# Fitting a nanobody to a helical surface of Fgd5

The surface covered by this nanobody was built mostly from helices, with exposed hydrophobic side chains lying among glutamines and charged residues. It belonged to mouse FYVE, RhoGEF and PH domain-containing protein 5 (Fgd5). However plausible they seem, the structures and binding effects described here were predicted, not measured.

Target sequence: RALVIAQELLSSEKAYVQMLQHLSLDFHGAVLRALENVEQEGREPLAQEELRQGLRELPAICDLHQGILESLEQRLGDCGEGQPQVADIFLAREQEFEHHAAHILQFDRYLGLLAESCLLSPRLATTVREFEQSSQGGGQSMKHRMLRVVQRLFQYQVLLTDYLNNLCPDSAEYDNTQSALTLISKVTDRANES

Starting nanobody: QLQLVETGGGLVKPGGSLRLSCVVSGFTFSRYWMAWVRQAPGKELEWVSSISSGGSYTYYEDSVKGRFTISTDNAKNTLYLQMSSLKPEDTAVYYCARESIYDRTLSPYFDHWGQGTQVTVSS

Backbone model:
């Protein structure tokens, strides 16, 4: 039972990393390149630099989750029928998760800056609209797409809670999973403080 | 047999209010993010609002923020959209949708949909 839930964690992490790679490589690269041209149009550098900085944080989130995925693949690739051990994968990344939460707190601010920048740059507005309308973008607003980053933290809590409920309470993995849940819950609460 | 059934649509004058309901069955309602998505005639699907699993956090598209309120009643497995200060541009079919955050695929952001309920804002 615990192994089935750990496999669900792996499968969903793989799908999530693929989504992050789409967003990080395709969209943010295109927007950053478009922003480099806006300075020649007389835009305010401070607001644009703050937007550029916020956009650069998404690759760090993608790197975090790529690392989690690789560790899950290693642990579950040769697990066989034995008890899985995955909780320490999250515990080892406490600092990265704190950075993740800090970035999420700024999502509404960054989306507001992007919207303002689109009003001042037809080229940027076209770039964002084209990404939102692409088949890989699914026709959803940029705000809804960025919410997927927040949603993953909640998904971890559900998956790790189910996992915990299927572990032997005397096991080290049980204790580690409790600690991982505490970490993820704190990060999730931090990400939604305002 | 997973089902999402919307009700509460209708004709309303500008400035009026409506409350949409979506009764769900066939899955653990409180474990999923839920959403309202709308489609005006001849237009693309537009995300309107989402609510986190457990109901603690709500999110809105900018055009409806301050006018619409999403909520849940987990005891009744029901999702709500309270709409106020309705405008003609809010005219659309409104769909209840489950967000696909537990899906192991890169499939659409919404994996299950209701049939939709028509909202018409007109004099």
């Amino acid at each position: 039972r615990a192994l089935v839930i750990a496999q669900e964690l792996l499968s969903s992490e793989k799908a999530y990393v693929q989504m992050l790679q789409h967003l990080s490589l395709d969209f943010h690269g295109a927007v950053l390149r478009a922003l480099e041209n806006v300075e020649q149009e007389g835009r305010e550098p401070l607001a644009q630099e703050e937007l550029r900085q916020g956009l650069r944080e998404l690759p760090a989130i993608c790197d975090l989750h790529q690392g989690i995925l690789e560790s899950l693949e290693q642990r579950l690739g040769d697990c066989g029928e034995g008890q899985p051990q995955v909780a320490d994968i999250f515990l080892a990344r406490e600092q990265e998760f704190e950075h993740h939460a800090a970035h999420i707190l700024q999502f509404d601010r960054y989306l507001g800056l992007l919207a303002e920048s689109c009003l001042l740059s037809p080229r940027l507005a076209t770039t964002v609209r084209e990404f939102e309308q692409s088949s890989q973008g699914g026709g959803q607003s940029m705000k809804h797409r960025m919410l997927r980053v927040v949603q993953r933290l909640f998904q971890y809590q559900v998956l790790l809670t189910d996992y915990l409920n299927n572990l032997c309470p005397d096991s080290a993995e049980y204790d580690n999973t409790q600690s991982a849940l505490t970490l993820i819950s704190k990060v999730t609460d931090r990400a939604n403080e305002s | 047999q997973l089902q999402l059934v919307e009700t509460g649509g209708g004709l309303v004058k500008p400035g009026g209010s409506l409350r949409l309901s979506c009764v769900v069955s066939g899955f653990t309602f409180s474990r999923y993010w839920m959403a309202w998505v709308r489609q005006a005639p001849g237009k693309e699907l537009e995300w309107v609002s989402s609510i986190s699993s457990g109901g603690s956090y709500t999110y809105y598209e900018d055009s409806v923020k301050g006018r619409f309120t999403i909520s849940t009643d987990n005891a009744k497995n029901t999702l709500y959209l309270q709409m106020s200060s309705l405008k003609p541009e809010d005219t659309a079919v409104y769909y209840c949708a489950r967000e696909s955050i537990y899906d192991r695929t890169l499939s659409p952001y919404f994996d299950h949909w209701g049939q939709g309920t028509q909202v018409t804002v007109s004099s």

Residues are numbered sequentially along each chain, rather than by an antibody scheme, and belong to the binder unless labelled as the target's. Each trial modified the parent sequence, the best design up to that point.

At the outset, Trp33 in CDR1 and Tyr57 in CDR2 rested against target Phe154, while framework Asp62 formed a salt bridge with target Lys143. CDR3 anchored Glu99 by hydrogen bonds to target His144 and Gln151, and spread across target Met19, Arg148 and Gln155.

## Trial 1: Trp33Phe, Ser107Asp and Pro108Glu

According to the prediction, these mutations made the binder worse at holding the target. Phe33 still met target Gln151 and Phe154, though its smaller ring may have covered them less well than tryptophan. Positions 107 and 108 had lacked stable contacts, and only Asp107 now grazed the target, at Ser135 and Gln136. The starting design remained the parent sequence.

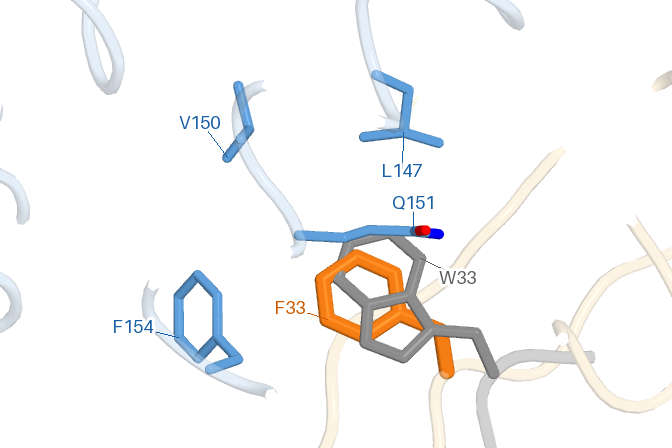
Trp33Phe, with the old side chain in gray, the new one in orange, and target Leu147, Val150, Gln151 and Phe154 in blue. Only one of the repeated predictions is pictured each time, with dashes for its possible hydrogen bonds; the text counts only contacts that most of the models share.

## Trial 2: Ser100Thr, Ser107Asp and Pro108Glu

Predicted binding after these mutations improved slightly. Position 100 gave up its backbone hydrogen bond to target Arg148, which gained a salt bridge with Asp103. Asp107 settled against target Gln136, while Glu108 found no lasting partner. Because the acidic mutations were shared with trial 1, the difference lay in keeping Trp33, introducing Thr100, or both. All three mutations were carried forward.

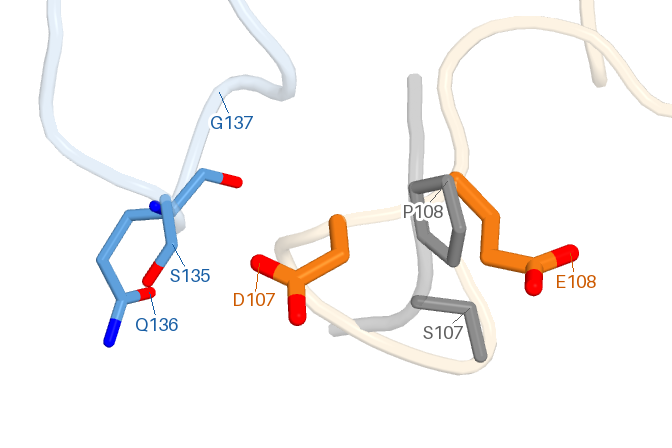
Ser107Asp and Pro108Glu with target Ser135, Gln136 and Gly137.

## Trial 3: Thr100Ser and Asp107Pro

This variant lost predicted affinity. Ser100 made a backbone hydrogen bond to target Gln155, which threonine had only brushed, but Pro107 lacked the aspartate's contact with target Gln136. The binder shifted, and Tyr59, Glu99 and Ile101 lost hydrogen bonds to the target. Proline restricts the backbone and may have distorted CDR3. The parent sequence was retained.

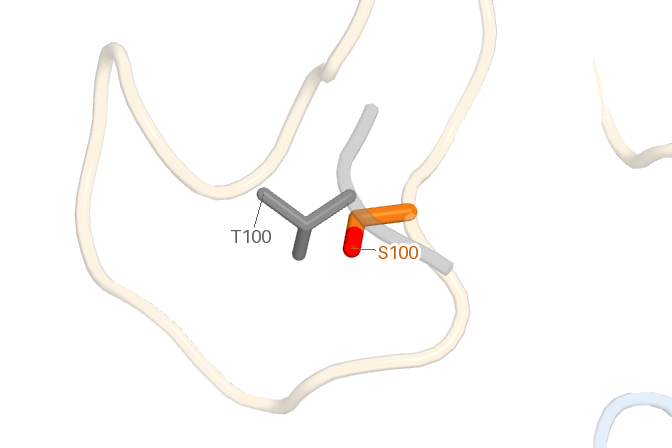
Thr100Ser, with no target residue near enough to be drawn.

## Trial 4: Asp103Glu and Thr105Ser

With these mutations, affinity was expected to stay about where it was. The longer Glu103 preserved the salt bridge with target Arg148 and also lay against that residue. Ser105 skimmed target Ala15, where threonine had made no stable contact. Both substitutions conserved the original chemistry, and neither was kept.

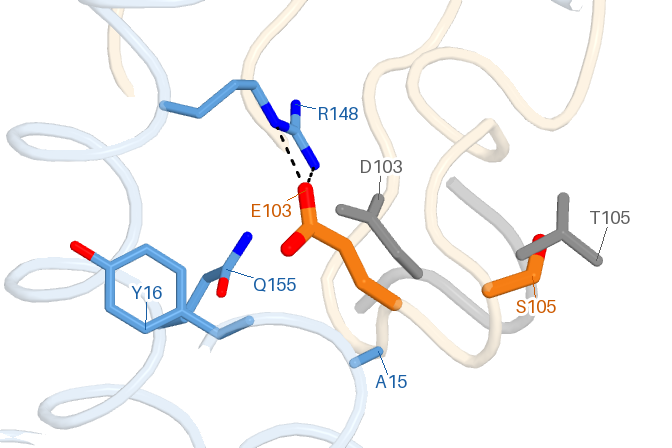
Asp103Glu and Thr105Ser with target Ala15, Tyr16, Arg148 and Gln155.

## Trial 5: Arg31Lys and Thr100Ser

The computed verdict on this pair was that binding held steady. Arg31 had no persistent contact in the parent sequence, whereas Lys31 reached target Val158 and formed a salt bridge with target Asp162. The Ser100 backbone bonded to target Gln155, but Asp107 left target Gln136. Gains and losses may have cancelled, and the parent sequence stood.

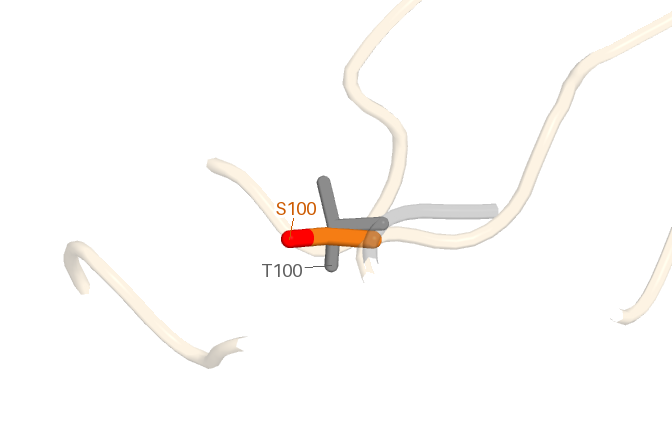
Thr100Ser, shown without target residues because none lay close enough.

## Trial 6: Thr100Ser and Leu106Phe

The prediction placed this variant level with the parent sequence. Leu106 had touched target Gln18 and Met19, but the bulkier phenylalanine kept only the methionine contact. The Ser100 backbone bonded to target Arg148 and Gln155, while Ile101 lost its bond to the latter. An aromatic ring offered no evident advantage, and the pair was set aside.

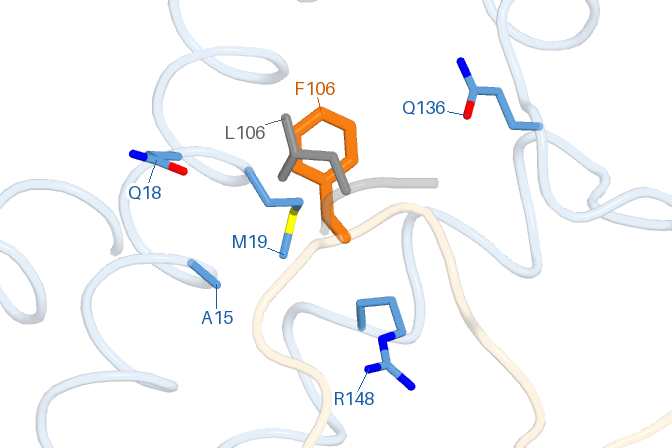
Leu106Phe with target Ala15, Gln18, Met19, Gln136 and Arg148.

## Trial 7: Thr100Ser and Tyr102Phe

As modelled, these mutations left the binder no better or worse at holding the target. Without its hydroxyl, the ring at 102 exchanged target Ser12 for target Leu159, a suitably nonpolar partner. Ser100 again bonded through its backbone to target Gln155. The hydroxyl appeared dispensable in this setting, but the parent sequence was unchanged.

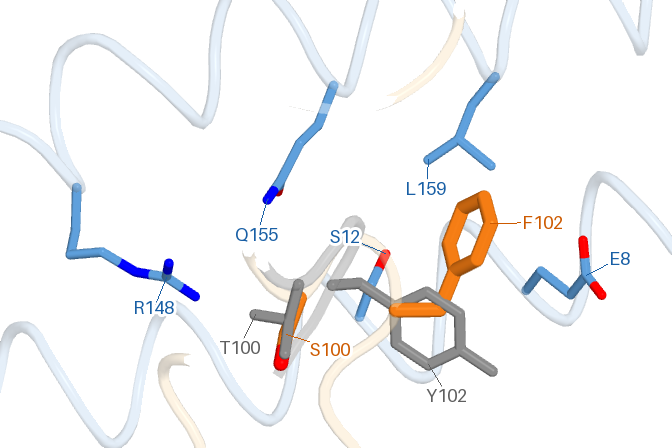
Tyr102Phe and Thr100Ser with target Glu8, Ser12, Arg148, Gln155 and Leu159.

## Trial 8: Ile101Val and Asp103Met

Computed binding improved after this pair of mutations. Ile101 had offered a backbone hydrogen bond to target Gln155, whereas the smaller valine nestled among target Gln155, Val158 and Leu159. Met103 replaced the salt bridge to target Arg148 with close packing against target Ala15, Tyr16 and Arg148. Arg31 and Tyr32 also engaged target Val158, although some contacts disappeared, including the bond from Tyr59 to target Asn192.

An arginine has a hydrocarbon stem as well as a charged tip, so a flexible nonpolar neighbour can suit it. Better hydrophobic fit plausibly explained the gain, though neither mutation was tested alone. Both entered the parent sequence.

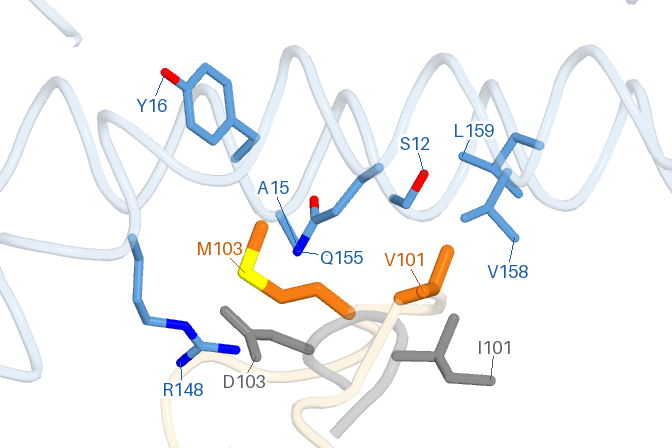
Ile101Val and Asp103Met with target Ala15, Tyr16, Arg148, Gln155, Val158 and Leu159.

## Trial 9: Thr100Gly, Val101Ile and Met103Asp

This variant was predicted to lose affinity. Gly100 kept the backbone bond to target Gln155, and Ile101 still touched target Val158 and Leu159. Asp103, however, merely brushed target Ala15, losing the methionine's packing without recovering a salt bridge. Glycine may also have loosened the loop. The mutations were discarded.

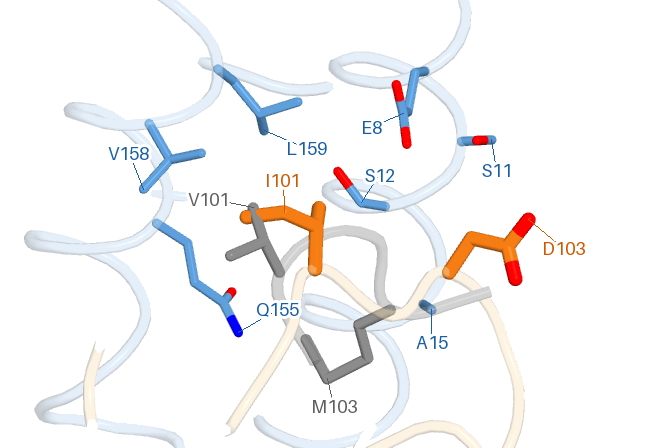
Val101Ile and Met103Asp with target Ser12, Ala15, Gln155, Val158 and Leu159.

## Trial 10: Thr100Pro, Val101Ile and Met103Asp

With these mutations, affinity was expected to decrease slightly. Pro100 lost the backbone hydrogen bond to target Gln155, and Ile101 supplied one while leaving target Leu159. This time Asp103 did recover the salt bridge with target Arg148, which may have softened the loss of packing. The parent sequence was kept.

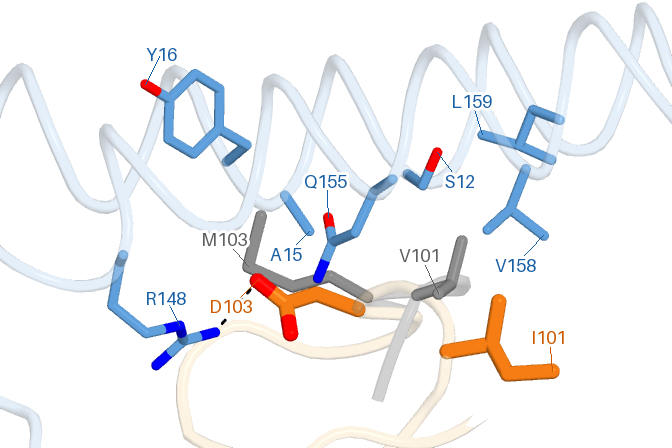
Val101Ile and Met103Asp with target Tyr16, Arg148, Gln155, Val158 and Leu159.

## Trial 11: Thr100Ser, Val101Leu and Met103Asp

The predicted verdict on this combination was weaker binding. Ser100 only grazed target Gln155, and Leu101 bonded to that residue through its backbone but lacked the valine's packing. Arg31 and Tyr32 lost contacts with target Val158. Asp103 again paired with target Arg148, so that salt bridge was apparently not enough to compensate. Nothing was carried forward.

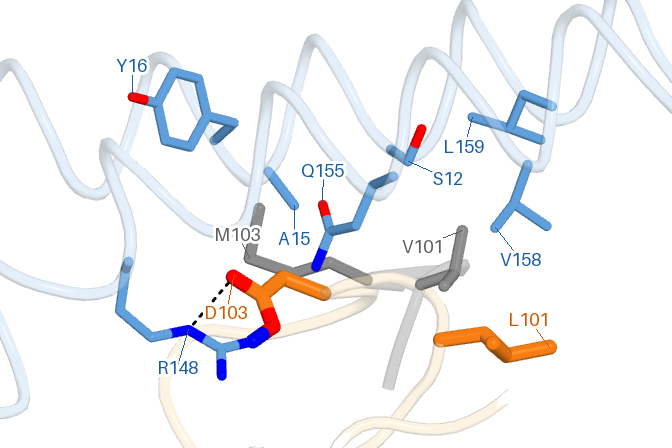
Val101Leu and Met103Asp with target Tyr16, Arg148, Gln155, Val158 and Leu159.

## Trial 12: Tyr57His and Asp107Tyr

The calculation put this variant on a par with the parent sequence. His57 held on to target Ala191 but lost the tyrosine's contacts with target Phe154 and Asn192. Tyr107, replacing an aspartate that no longer had a stable partner, lay along target Ser135 to Gly138. Coverage gained at one site may have offset that lost at the other. Neither mutation was adopted.

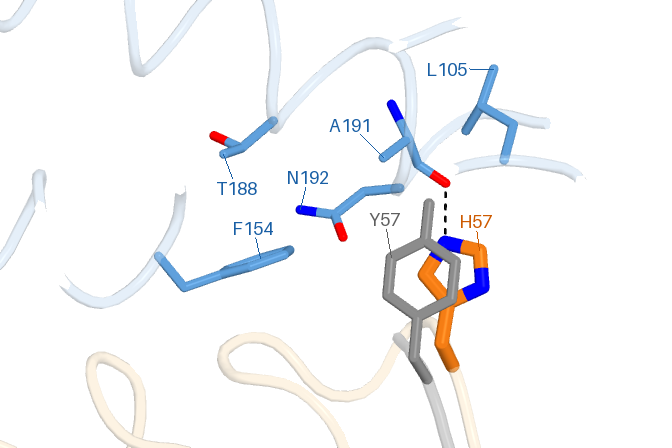
Tyr57His with target Leu105, Phe154, Thr188, Ala191 and Asn192.

## Trial 13: Lys65Tyr and Leu106Glu

According to the prediction, these mutations made the binder better at holding the target. Framework Lys65 had sat near target Lys143, and although Tyr65 made no lasting contact, it probably relieved repulsion between the positive charges. Glu106 preserved the leucine's contacts with target Gln18, Met19 and Arg148, and added hydrogen bonds to target His22 and the backbone of target Met19. Either mutation or both could have been responsible, and both were carried forward.

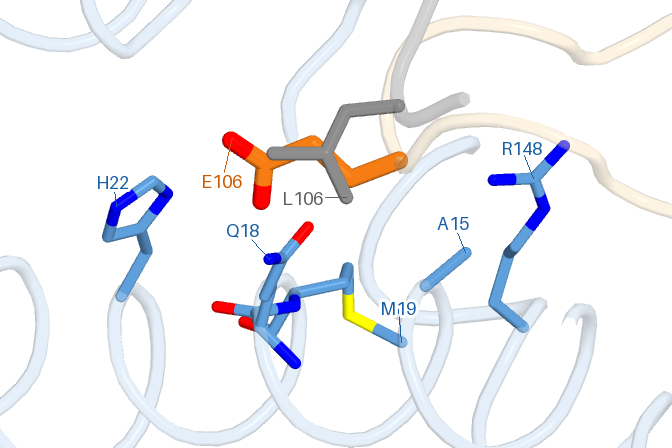
Leu106Glu with target Ala15, Gln18, Met19, His22 and Arg148.

## Trial 14: Ser53Pro, Thr100Ser and Thr105Ser

Modelled binding deteriorated slightly after these mutations. Pro53 met target Phe154 more fully than serine had, and Ser100 kept the backbone bond to target Gln155. However, position 105 lost a glancing contact with target Arg148, Tyr59 left target Asp108, and Arg31 and Glu106 lost hydrogen bonds to the target backbone. These scattered losses may have outweighed the local gain, and the parent sequence was retained.

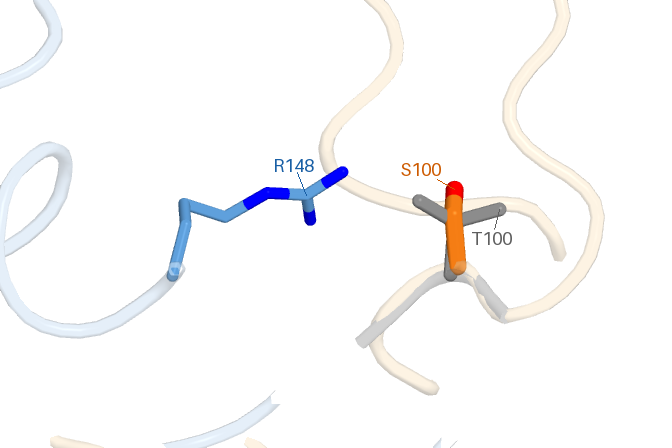
Thr100Ser with target Arg148.

## The resulting design

The best design came from trial 13 and was predicted to bind far better than the starting nanobody. It carried Lys65Tyr, Ser100Thr, Ile101Val, Asp103Met, Leu106Glu, Ser107Asp and Pro108Glu, and its interface was modelled with confidence.

Final sequence: QLQLVETGGGLVKPGGSLRLSCVVSGFTFSRYWMAWVRQAPGKELEWVSSISSGGSYTYYEDSVYGRFTISTDNAKNTLYLQMSSLKPEDTAVYYCARETVYMRTEDEYFDHWGQGTQVTVSS

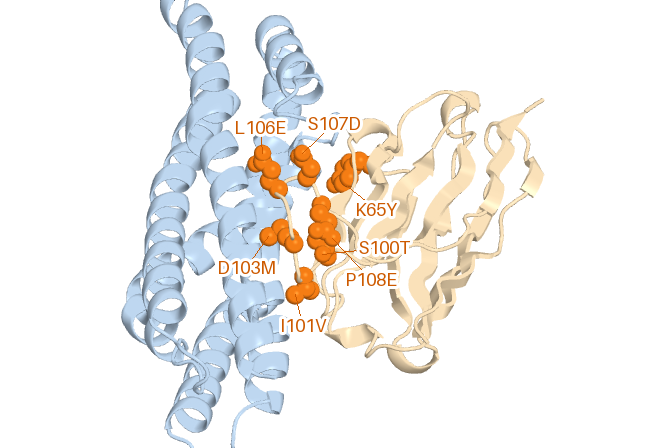
The final complex, with the target in pale blue, the binder in pale orange and side chains that differ from the start as orange spheres.

## What this target wants from a binder

The predictions favored a CDR3 that combined nonpolar packing with well-placed hydrogen bonds. A compact valine at 101, beside target Val158 and Leu159, worked together with a flexible methionine at 103, beside target Tyr16 and Arg148. Glutamate at 106, within reach of target His22, was favored alongside an uncharged residue at 65.

The modelled interface also rested on unchanged residues. Trp33, Trp47, Tyr57, Tyr59, Tyr102, Tyr109 and Phe110 supplied aromatic surface, Glu99 supplied hydrogen bonds, and Arg31 and Asp62 matched the charges of target Asp162 and Lys143, respectively.

The predictions disfavored combinations that shrank the ring at 33, placed proline at 107, or paired a larger side chain at 101 with aspartate at 103. Since every mutation was tried in company, these preferences applied most securely to the combinations tested.